The chemical problem here is how to cover a mixed surface, where helices rich in leucine, valine and methionine also carry glutamates and sit beside largely polar loops. A binder has to bury the greasy parts without leaving polar groups stranded. The target is a DUF6973 domain-containing protein from Flavobacteriaceae (the sequence may be just one domain of it), and the binder is a 115-residue nanobody. All structures and binding outcomes below are computational estimates, and none has been measured.

Target sequence: MSHPLFIVPTIRATKDCIRISADNYGRLHHENGPANAFRHALWNYLIAKRCFRIRHDKDSVLQWAEKITDWHEHAFPNTELAKTMDFHNNAVGRLVFRENPEKTESEIIELLKSMTLVSVKIDSNTKLASLKTQFIHILDQ

Starting nanobody: QLQLVESGGGLVQAGGSMRLSCAASRNTYLITTGWHRQAPGKQRELVAKIKGDRTDYADSVKGRFTISRDNTKNTVYLQMNSLKVEDTAVYYCAAWLELVNLSYWGQGTQVTVSS

Predicted starting complex, target first:
């Protein structure tokens, strides 16, 4: 996998993810609520989608998205529950790309907004295995 | 979680009209929402759906039924006119996300059309 070829699309995806999240949810995407789940899923999706336009290999672009977003999540101090939330929603975004690689970004952004509305509130006792296609959050908004 | 509660069912004479309501706990404008029905001994079938401003209907109800939405009340309606005995069924409100295989269902409301 070529890191130089993926760097620019990853930076652009990250900037666009922040802009789209703020446009739809204001400052709420910074809290541990459903809007944050939207941002994390969108981030992974956009990285994968835009790198997919360069290298048409789902596994390569998903592995890259996972590496970048996992690295980011490890770099910031957070509660264990918030880390669990973020890793989970990152994985949901990657699953959405894996199952829908040819859908447009606009179509998927519409889907992710719908998923935000039905995000599942969790606590430390919540079993996540049955939620792998759903957003999760800690705080209602 | 998204919760859906139907109301408005009951007994009506053929040729009559009835309106069903589906109250949602959240705004469902962005989620495909609508009505299914299940008559005794039959498979559940889609009747009408709405997402955003787009609507769609089963052929058997086109021209007789109208789905609509009031976003200020988080409520989706099914206006049923020119009712027929074959419209007798339990009507279910549902909201669903096909791309991720998620659905939410109400408890159902009985509609009985007498001749």
């Amino acid at each position: 996998m070529s890191h130089p070829l993926f760097i620019v699309p990853t930076i652009r995806a990250t900037k666009d993810c922040i802009r789209i999240s703020a446009d739809n949810y204001g400052r709420l995407h910074h809290e541990n609520g459903p809007a944050n789940a939207f941002r994390h899923a969108l981030w992974n999706y956009l990285i994968a989608k835009r790198c997919f336009r360069i290298r048409h290999d789902k596994d390569s672009v998903l592995q890259w998205a996972e590496k970048i977003t996992d690295w980011h999540e490890h770099a910031f101090p957070n509660t264990e529950l918030a880390k669990t939330m973020d890793f989970h929603n990152n994985a949901v975004g990657r699953l959405v790309f894996r199952e829908n690689p040819e859908k447009t970004e606009s179509e998927i952004i519409e889907l992710l907004k719908s998923m935000t509305l039905v995000s599942v509130k969790i606590d430390s006792n919540t079993k996540l295995a049955s939620l792998k296609t759903q957003f999760i959050h800690i705080l209602d908004q | 979680q998204l919760q859906l509660v139907e109301s408005g069912g009951g007994l009506v004479q053929a040729g009559g009209s009835m309106r069903l309501s589906c109250a949602a706990s959240r705004n469902t404008y962005l989620i495909t929402t609508g009505w299914h029905r299940q008559a005794p001994g039959k498979q559940r079938e889609l009747v009408a759906k709405i997402k955003g401003d787009r609507t769609d209907y089963a052929d058997s109800v086109k021209g007789r039924f109208t789905i609509s939405r009031d976003n200020t009340k988080n409520t989706v309606y099914l206006q049923m006119n020119s009712l027929k005995v074959e419209d007798t069924a339990v009507y279910y409100c549902a909201a669903w996300l096909e791309l991720v295989n998620l659905s939410y269902w109400g408890q159902g409301t009985q509609v009985t059309v007498s001749s």

Numbering runs sequentially along each chain, not by an antibody scheme. In the starting model, CDR3 supplies much of the interface: binder L97 rests on target S114 and M115, L99 on L111, V100 on M115, and L102 on Q134. In CDR1, L30 lies against target K113 and L117 and makes a backbone hydrogen bond to S114, while binder L2 and Y104 cover target V118. This design is the current lead until a candidate beats it.

The first candidate combines N27W and I31E in CDR1, and is predicted to weaken binding greatly. Binder N27 only grazes target L117, and I31 grazes S114, L117 and V118. The mutant cannot be placed confidently, so there are no new contacts to read. A charge beside that largely nonpolar patch could be costly, but so could the bulky tryptophan.

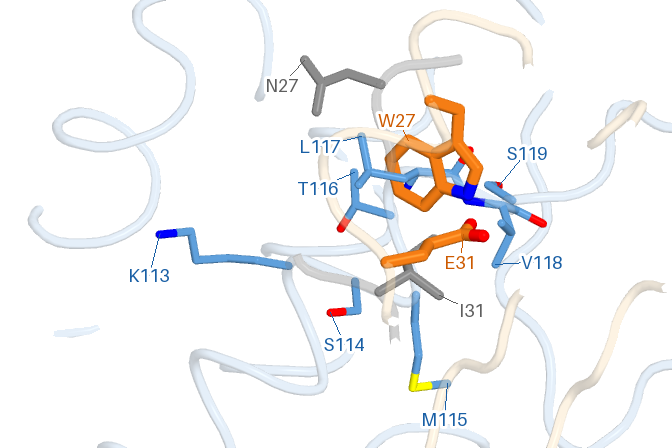
N27W and I31E laid onto the earlier pose near target S114, L117 and V118, with old side chains gray, new ones orange and target residues blue. Only one of the repeated predictions is pictured each time, with dashes for its possible hydrogen bonds; only those that persist from model to model count as bonds in the text.

With L99W and V100Y in CDR3, binding is expected to decrease relative to the current lead. The original aliphatic side chains sit on target L111 and M115, and the aromatic version finds no reliable binding position. The rings may be too large for this spot, though the pair doesn't tell us which is responsible.

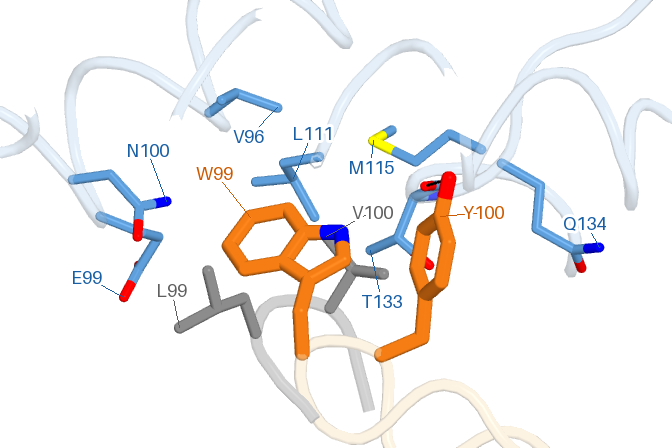
L99W and V100Y with target V96, N100, L111 and M115.

Pairing K51H in CDR2 with L97H in CDR3 gives a candidate that falls far below the current lead in predicted binding. Binder K51 only brushes target E110, whereas L97 leans on S114 and M115. No dependable complex emerges. Putting a polar ring against methionine is a plausible cost, as is losing a positive charge near glutamate.

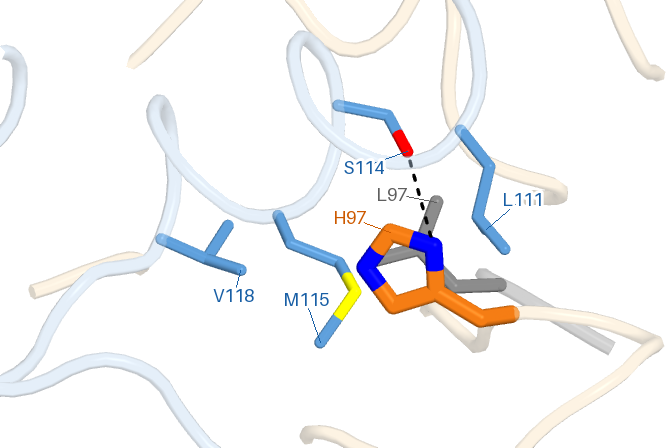
L97H with target L111, S114, M115 and V118.

On its own, L99G appears strongly favorable to modelled binding. The leucine's contact with target L111 gives way to a backbone hydrogen bond from binder G99 to target N100, while binder L30 loses its bond to S114. Glycine has no side chain and allows unusual backbone angles, so my reading is that it lets CDR3 approach the target loop more closely. This candidate becomes the current lead.

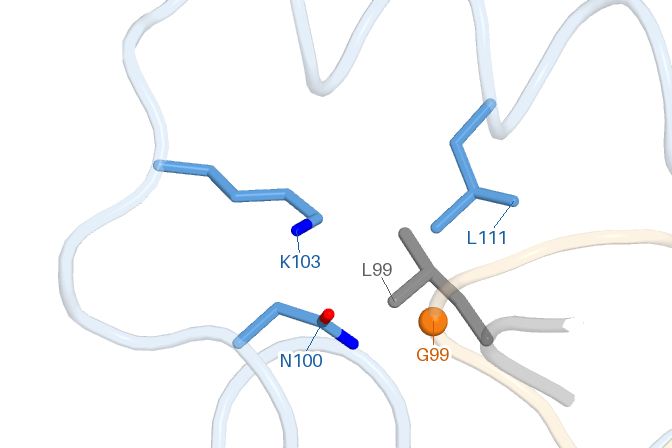
L99G with target N100, K103 and L111.

When G52R in CDR2 and G99L in CDR3 are applied, predicted binding weakens. Binder R52 adds a salt bridge to target E110 where glycine had no lasting contact, and L99 settles against K103 and L111. Elsewhere, binder L2 and V100 gain packing and L30 regains its hydrogen bond. However, the bond to target N100 is gone, which suggests that how the loop sits matters more than a longer list of contacts.

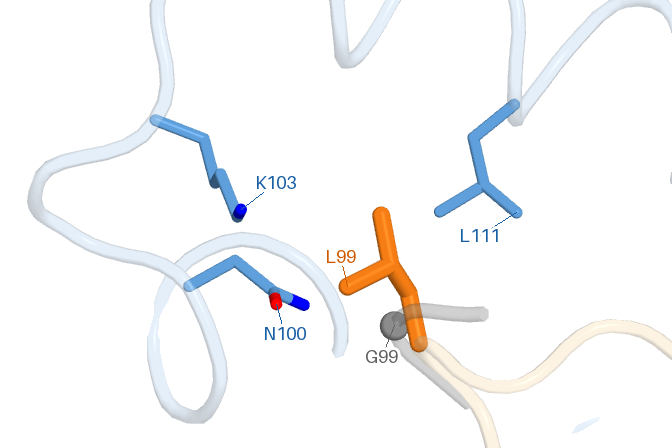
G99L with target N100, K103 and L111.

The CDR1 mutation I31M weakens computed binding. Isoleucine lightly touches target S114 and V118, while methionine reaches only S114. Binder L30 recovers its bond to S114, but the current lead's salt bridge between binder K51 and target E110 disappears. The branched isoleucine may help position its neighbors despite making little contact itself.

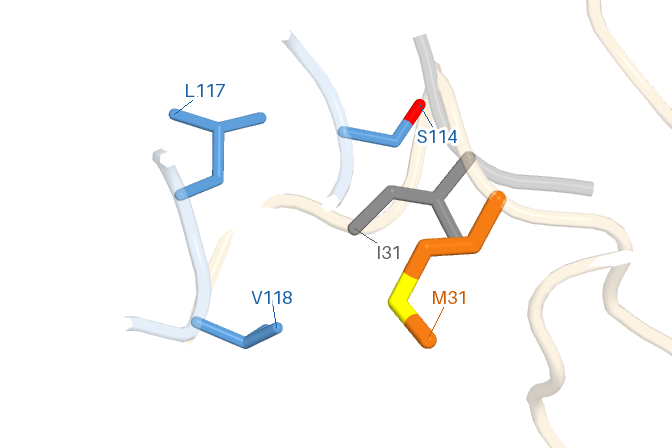
I31M with target S114, L117 and V118.

With R26K in CDR1 and R54K in CDR2, binding is expected to increase. Binder K26 keeps the arginine's hydrogen bond to the backbone of target L117 and also lies against that residue. K54 gives up the arginine's salt bridge to target E110 and finds no stable partner. The contacts don't clearly explain the gain, and neither mutation can take sole credit. Both go into the current lead.

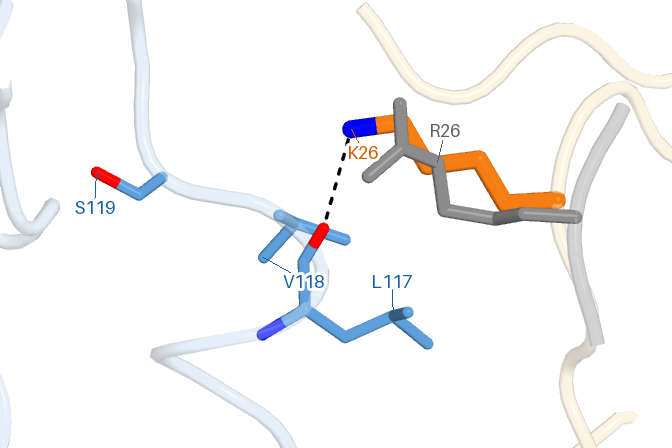
R26K with target L117, V118 and S119.

The L102M candidate underperforms the current lead in predicted binding. Leucine at this CDR3 position contacts target Q134, and methionine extends that to T133. The wider contact doesn't account for the decline, although the cost of ordering a more flexible side chain might.

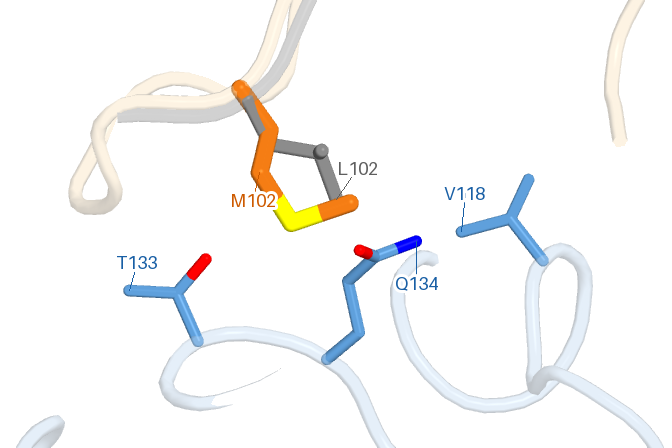
L102M with target V118, T133 and Q134.

Placed together in the current lead, K26R and G99L look strongly unfavorable to modelled binding. Binder R26 only skims target L117, without the hydrogen bond, and L99 trades the bond to N100 for contact with L111. Binder L97 and V100 also move onto L111, and L30 bonds to S114 again. This resembles the previous return to leucine, hinting that L99 holds the loop in a poorer arrangement.

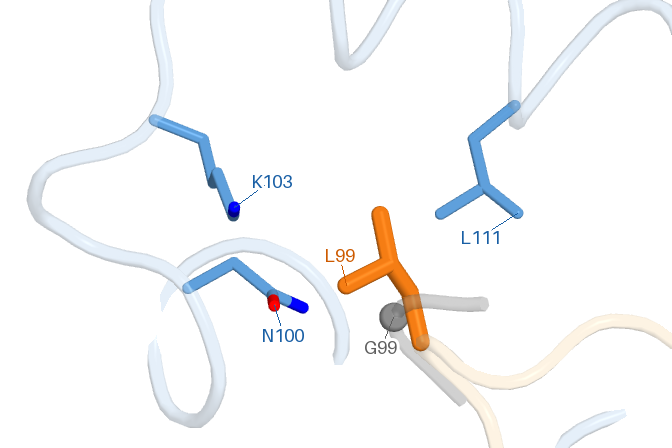
G99L beside target N100, K103 and L111.

Applying I31V and L97N should weaken binding sharply, according to the prediction. In the current lead, binder I31 sits against target S114 and L117, and L97 against S114 and M115. The mutant has no trustworthy placement. Shortening one hydrophobic side chain and making the other polar probably leaves this helix poorly covered.

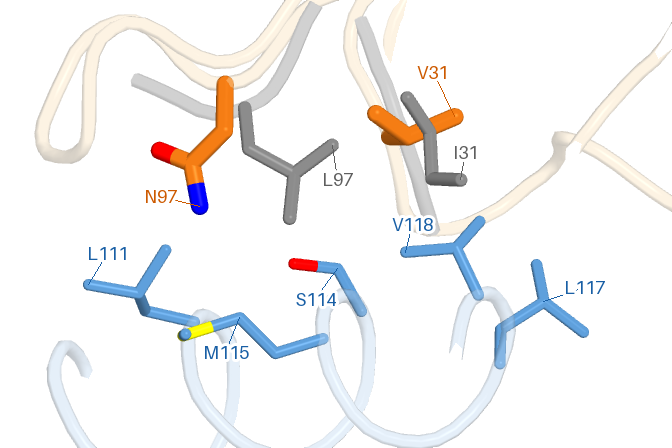
I31V and L97N laid onto the earlier pose near target S114, M115 and L117.

The CDR3 pair V100I and L102V is predicted to strengthen binding. Where binder V100 meets only target M115, I100 reaches L95, V96, M115 and T133. V102 keeps Q134 and adds T133. Binder N101 gains a backbone hydrogen bond to target T133 and Y104 a hydrogen bond to Q134, while CDR1 loses its packing against target K113 and S114. Adding a carbon at one position and removing one nearby seems to seat CDR3 more snugly. Both mutations are carried forward.

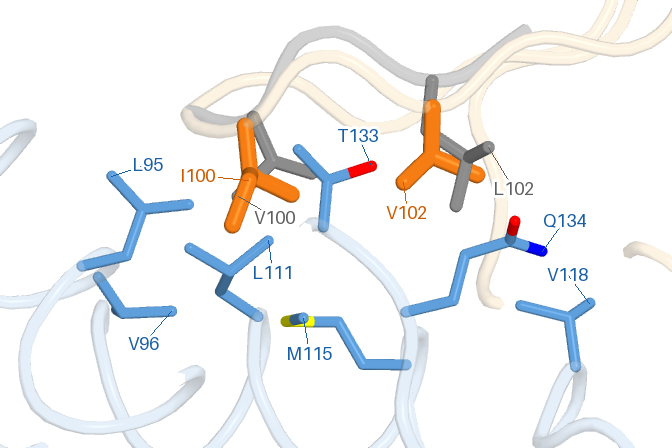
V100I and L102V with target L95, V96, M115, T133 and Q134.

With L30G in CDR1, binding is expected to stay about level. By now the leucine only brushes target S114, and glycine makes a backbone hydrogen bond to it. Binder K26 loses its bond to L117 and Y104 its contact with V118, so gains and losses may cancel. The current lead keeps L30.

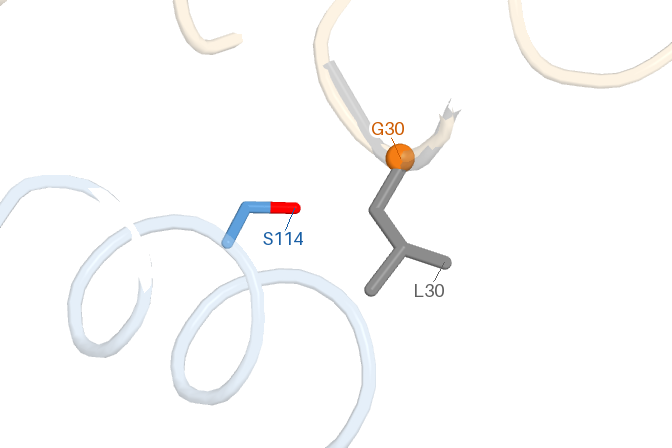
L30G with target S114.

A candidate carrying N27W and G99V trails the current lead badly in predicted binding. Binder N27 has only a glancing contact with target L117, while G99 supplies the bond to N100. The complex is too uncertain to interpret. A branched valine could obstruct the approach that glycine allows, but N27W also appeared in an earlier poor candidate.

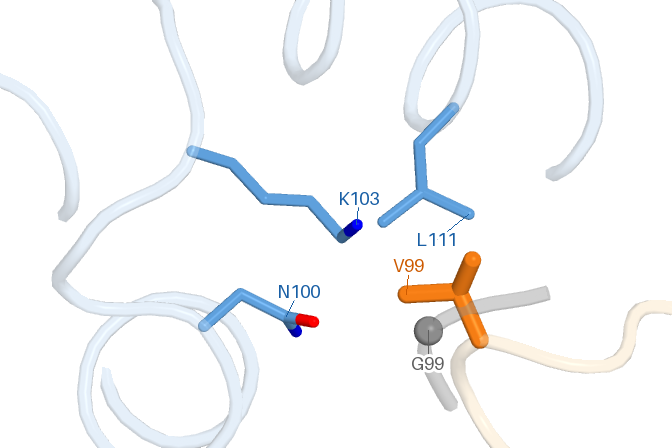
G99V with target N100, K103 and L111.

Combining I31L with G99L seems highly unfavorable to computed binding. Binder I31 lies at the edge of target L117 and V118, G99 bonds to N100, and replacing both leaves no convincing bound position. That fits a preference for glycine at 99, though the altered branching at 31 may contribute.

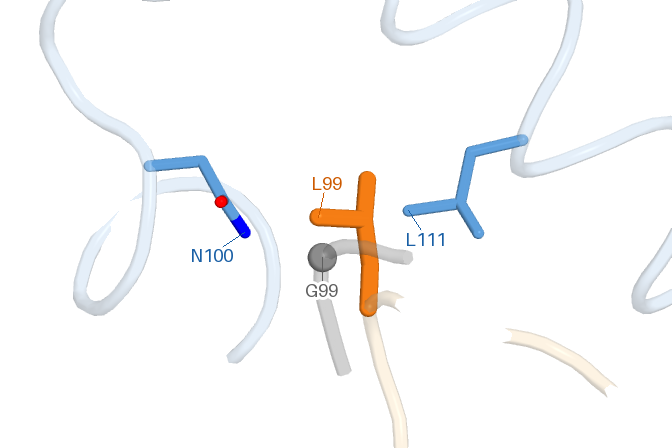
G99L with target N100 and L111.

When N27M in CDR1 and E98L in CDR3 are applied, predicted binding drops steeply. Binder N27 just reaches target L117, and E98 just reaches K103 and L111. Such faint contacts don't explain the loss, and the mutant offers no reliable structure. Either polar residue might support the shape of its loop.

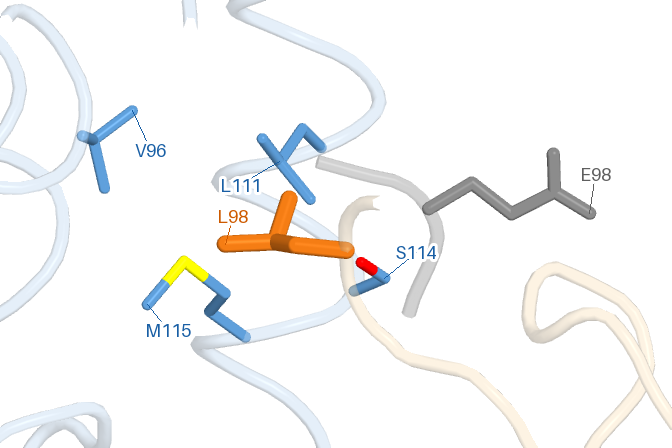
E98L laid onto the earlier pose near target V96, L111, S114 and M115.

K26R alone leaves modelled binding about as it is, so the current lead keeps lysine. Arginine holds the same hydrogen bond to the backbone of target L117 and adds packing there, while binder K51 gains packing against E110. This points to G99L as the likelier cause of the loss with K26R and G99L. It also leaves open that R54K drove the gain it shared with R26K, although the background has since changed.

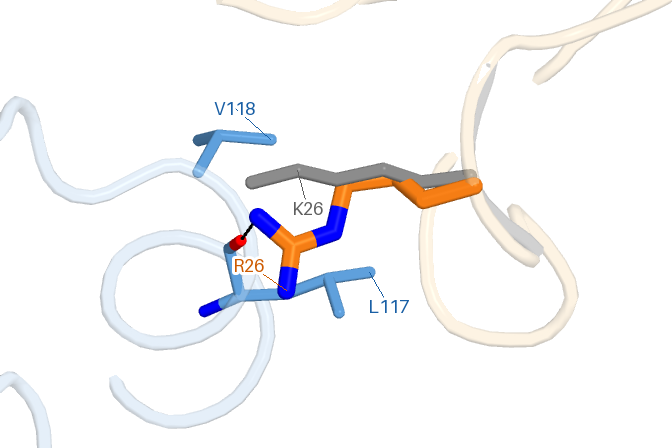
K26R with target L117 and V118.

The best design overall carries R26K, R54K, L99G, V100I and L102V. Its interface is modelled with confidence, and it is predicted to bind far better than the starting nanobody.

Final nanobody: QLQLVESGGGLVQAGGSMRLSCAASKNTYLITTGWHRQAPGKQRELVAKIKGDKTDYADSVKGRFTISRDNTKNTVYLQMNSLKVEDTAVYYCAAWLEGINVSYWGQGTQVTVSS

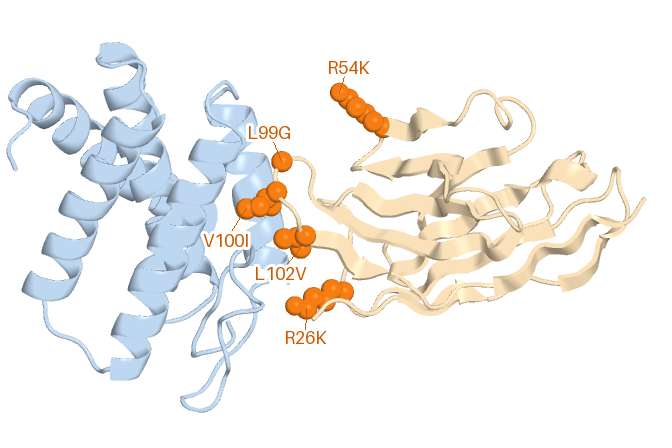
The whole final complex, with the target pale blue, the binder pale orange and side chains that differ from the start as orange spheres.

For this target, the predictions favor a closely fitted CDR3 that mixes backbone hydrogen bonds with modest aliphatic side chains. The clearest preference is glycine at binder position 99, bonding to target N100. Around it, they favor leucine at 97 against target M115, isoleucine at 100 against L95, V96, M115 and T133, and valine at 102 against T133 and Q134, with the latter two supported only as a pair. Binder N101 adds a backbone bond to target T133, and tyrosine at 104 both covers V118 and bonds to Q134.

Outside CDR3, either lysine or arginine at binder position 26 can engage the backbone of target L117, and lysine at 51 pairs with target E110. Isoleucine at 31 is worth keeping, whereas the side chain at 30 looks dispensable. The predictions disfavor leucine at 99 and methionine at 31 or 102. On the weaker evidence of paired mutations, they also argue against aromatics at 99 and 100, polar residues at 97, and hydrophobic replacements at 27 and 98. Extra contacts are a poor trade in these models when they cost the backbone bond to target N100.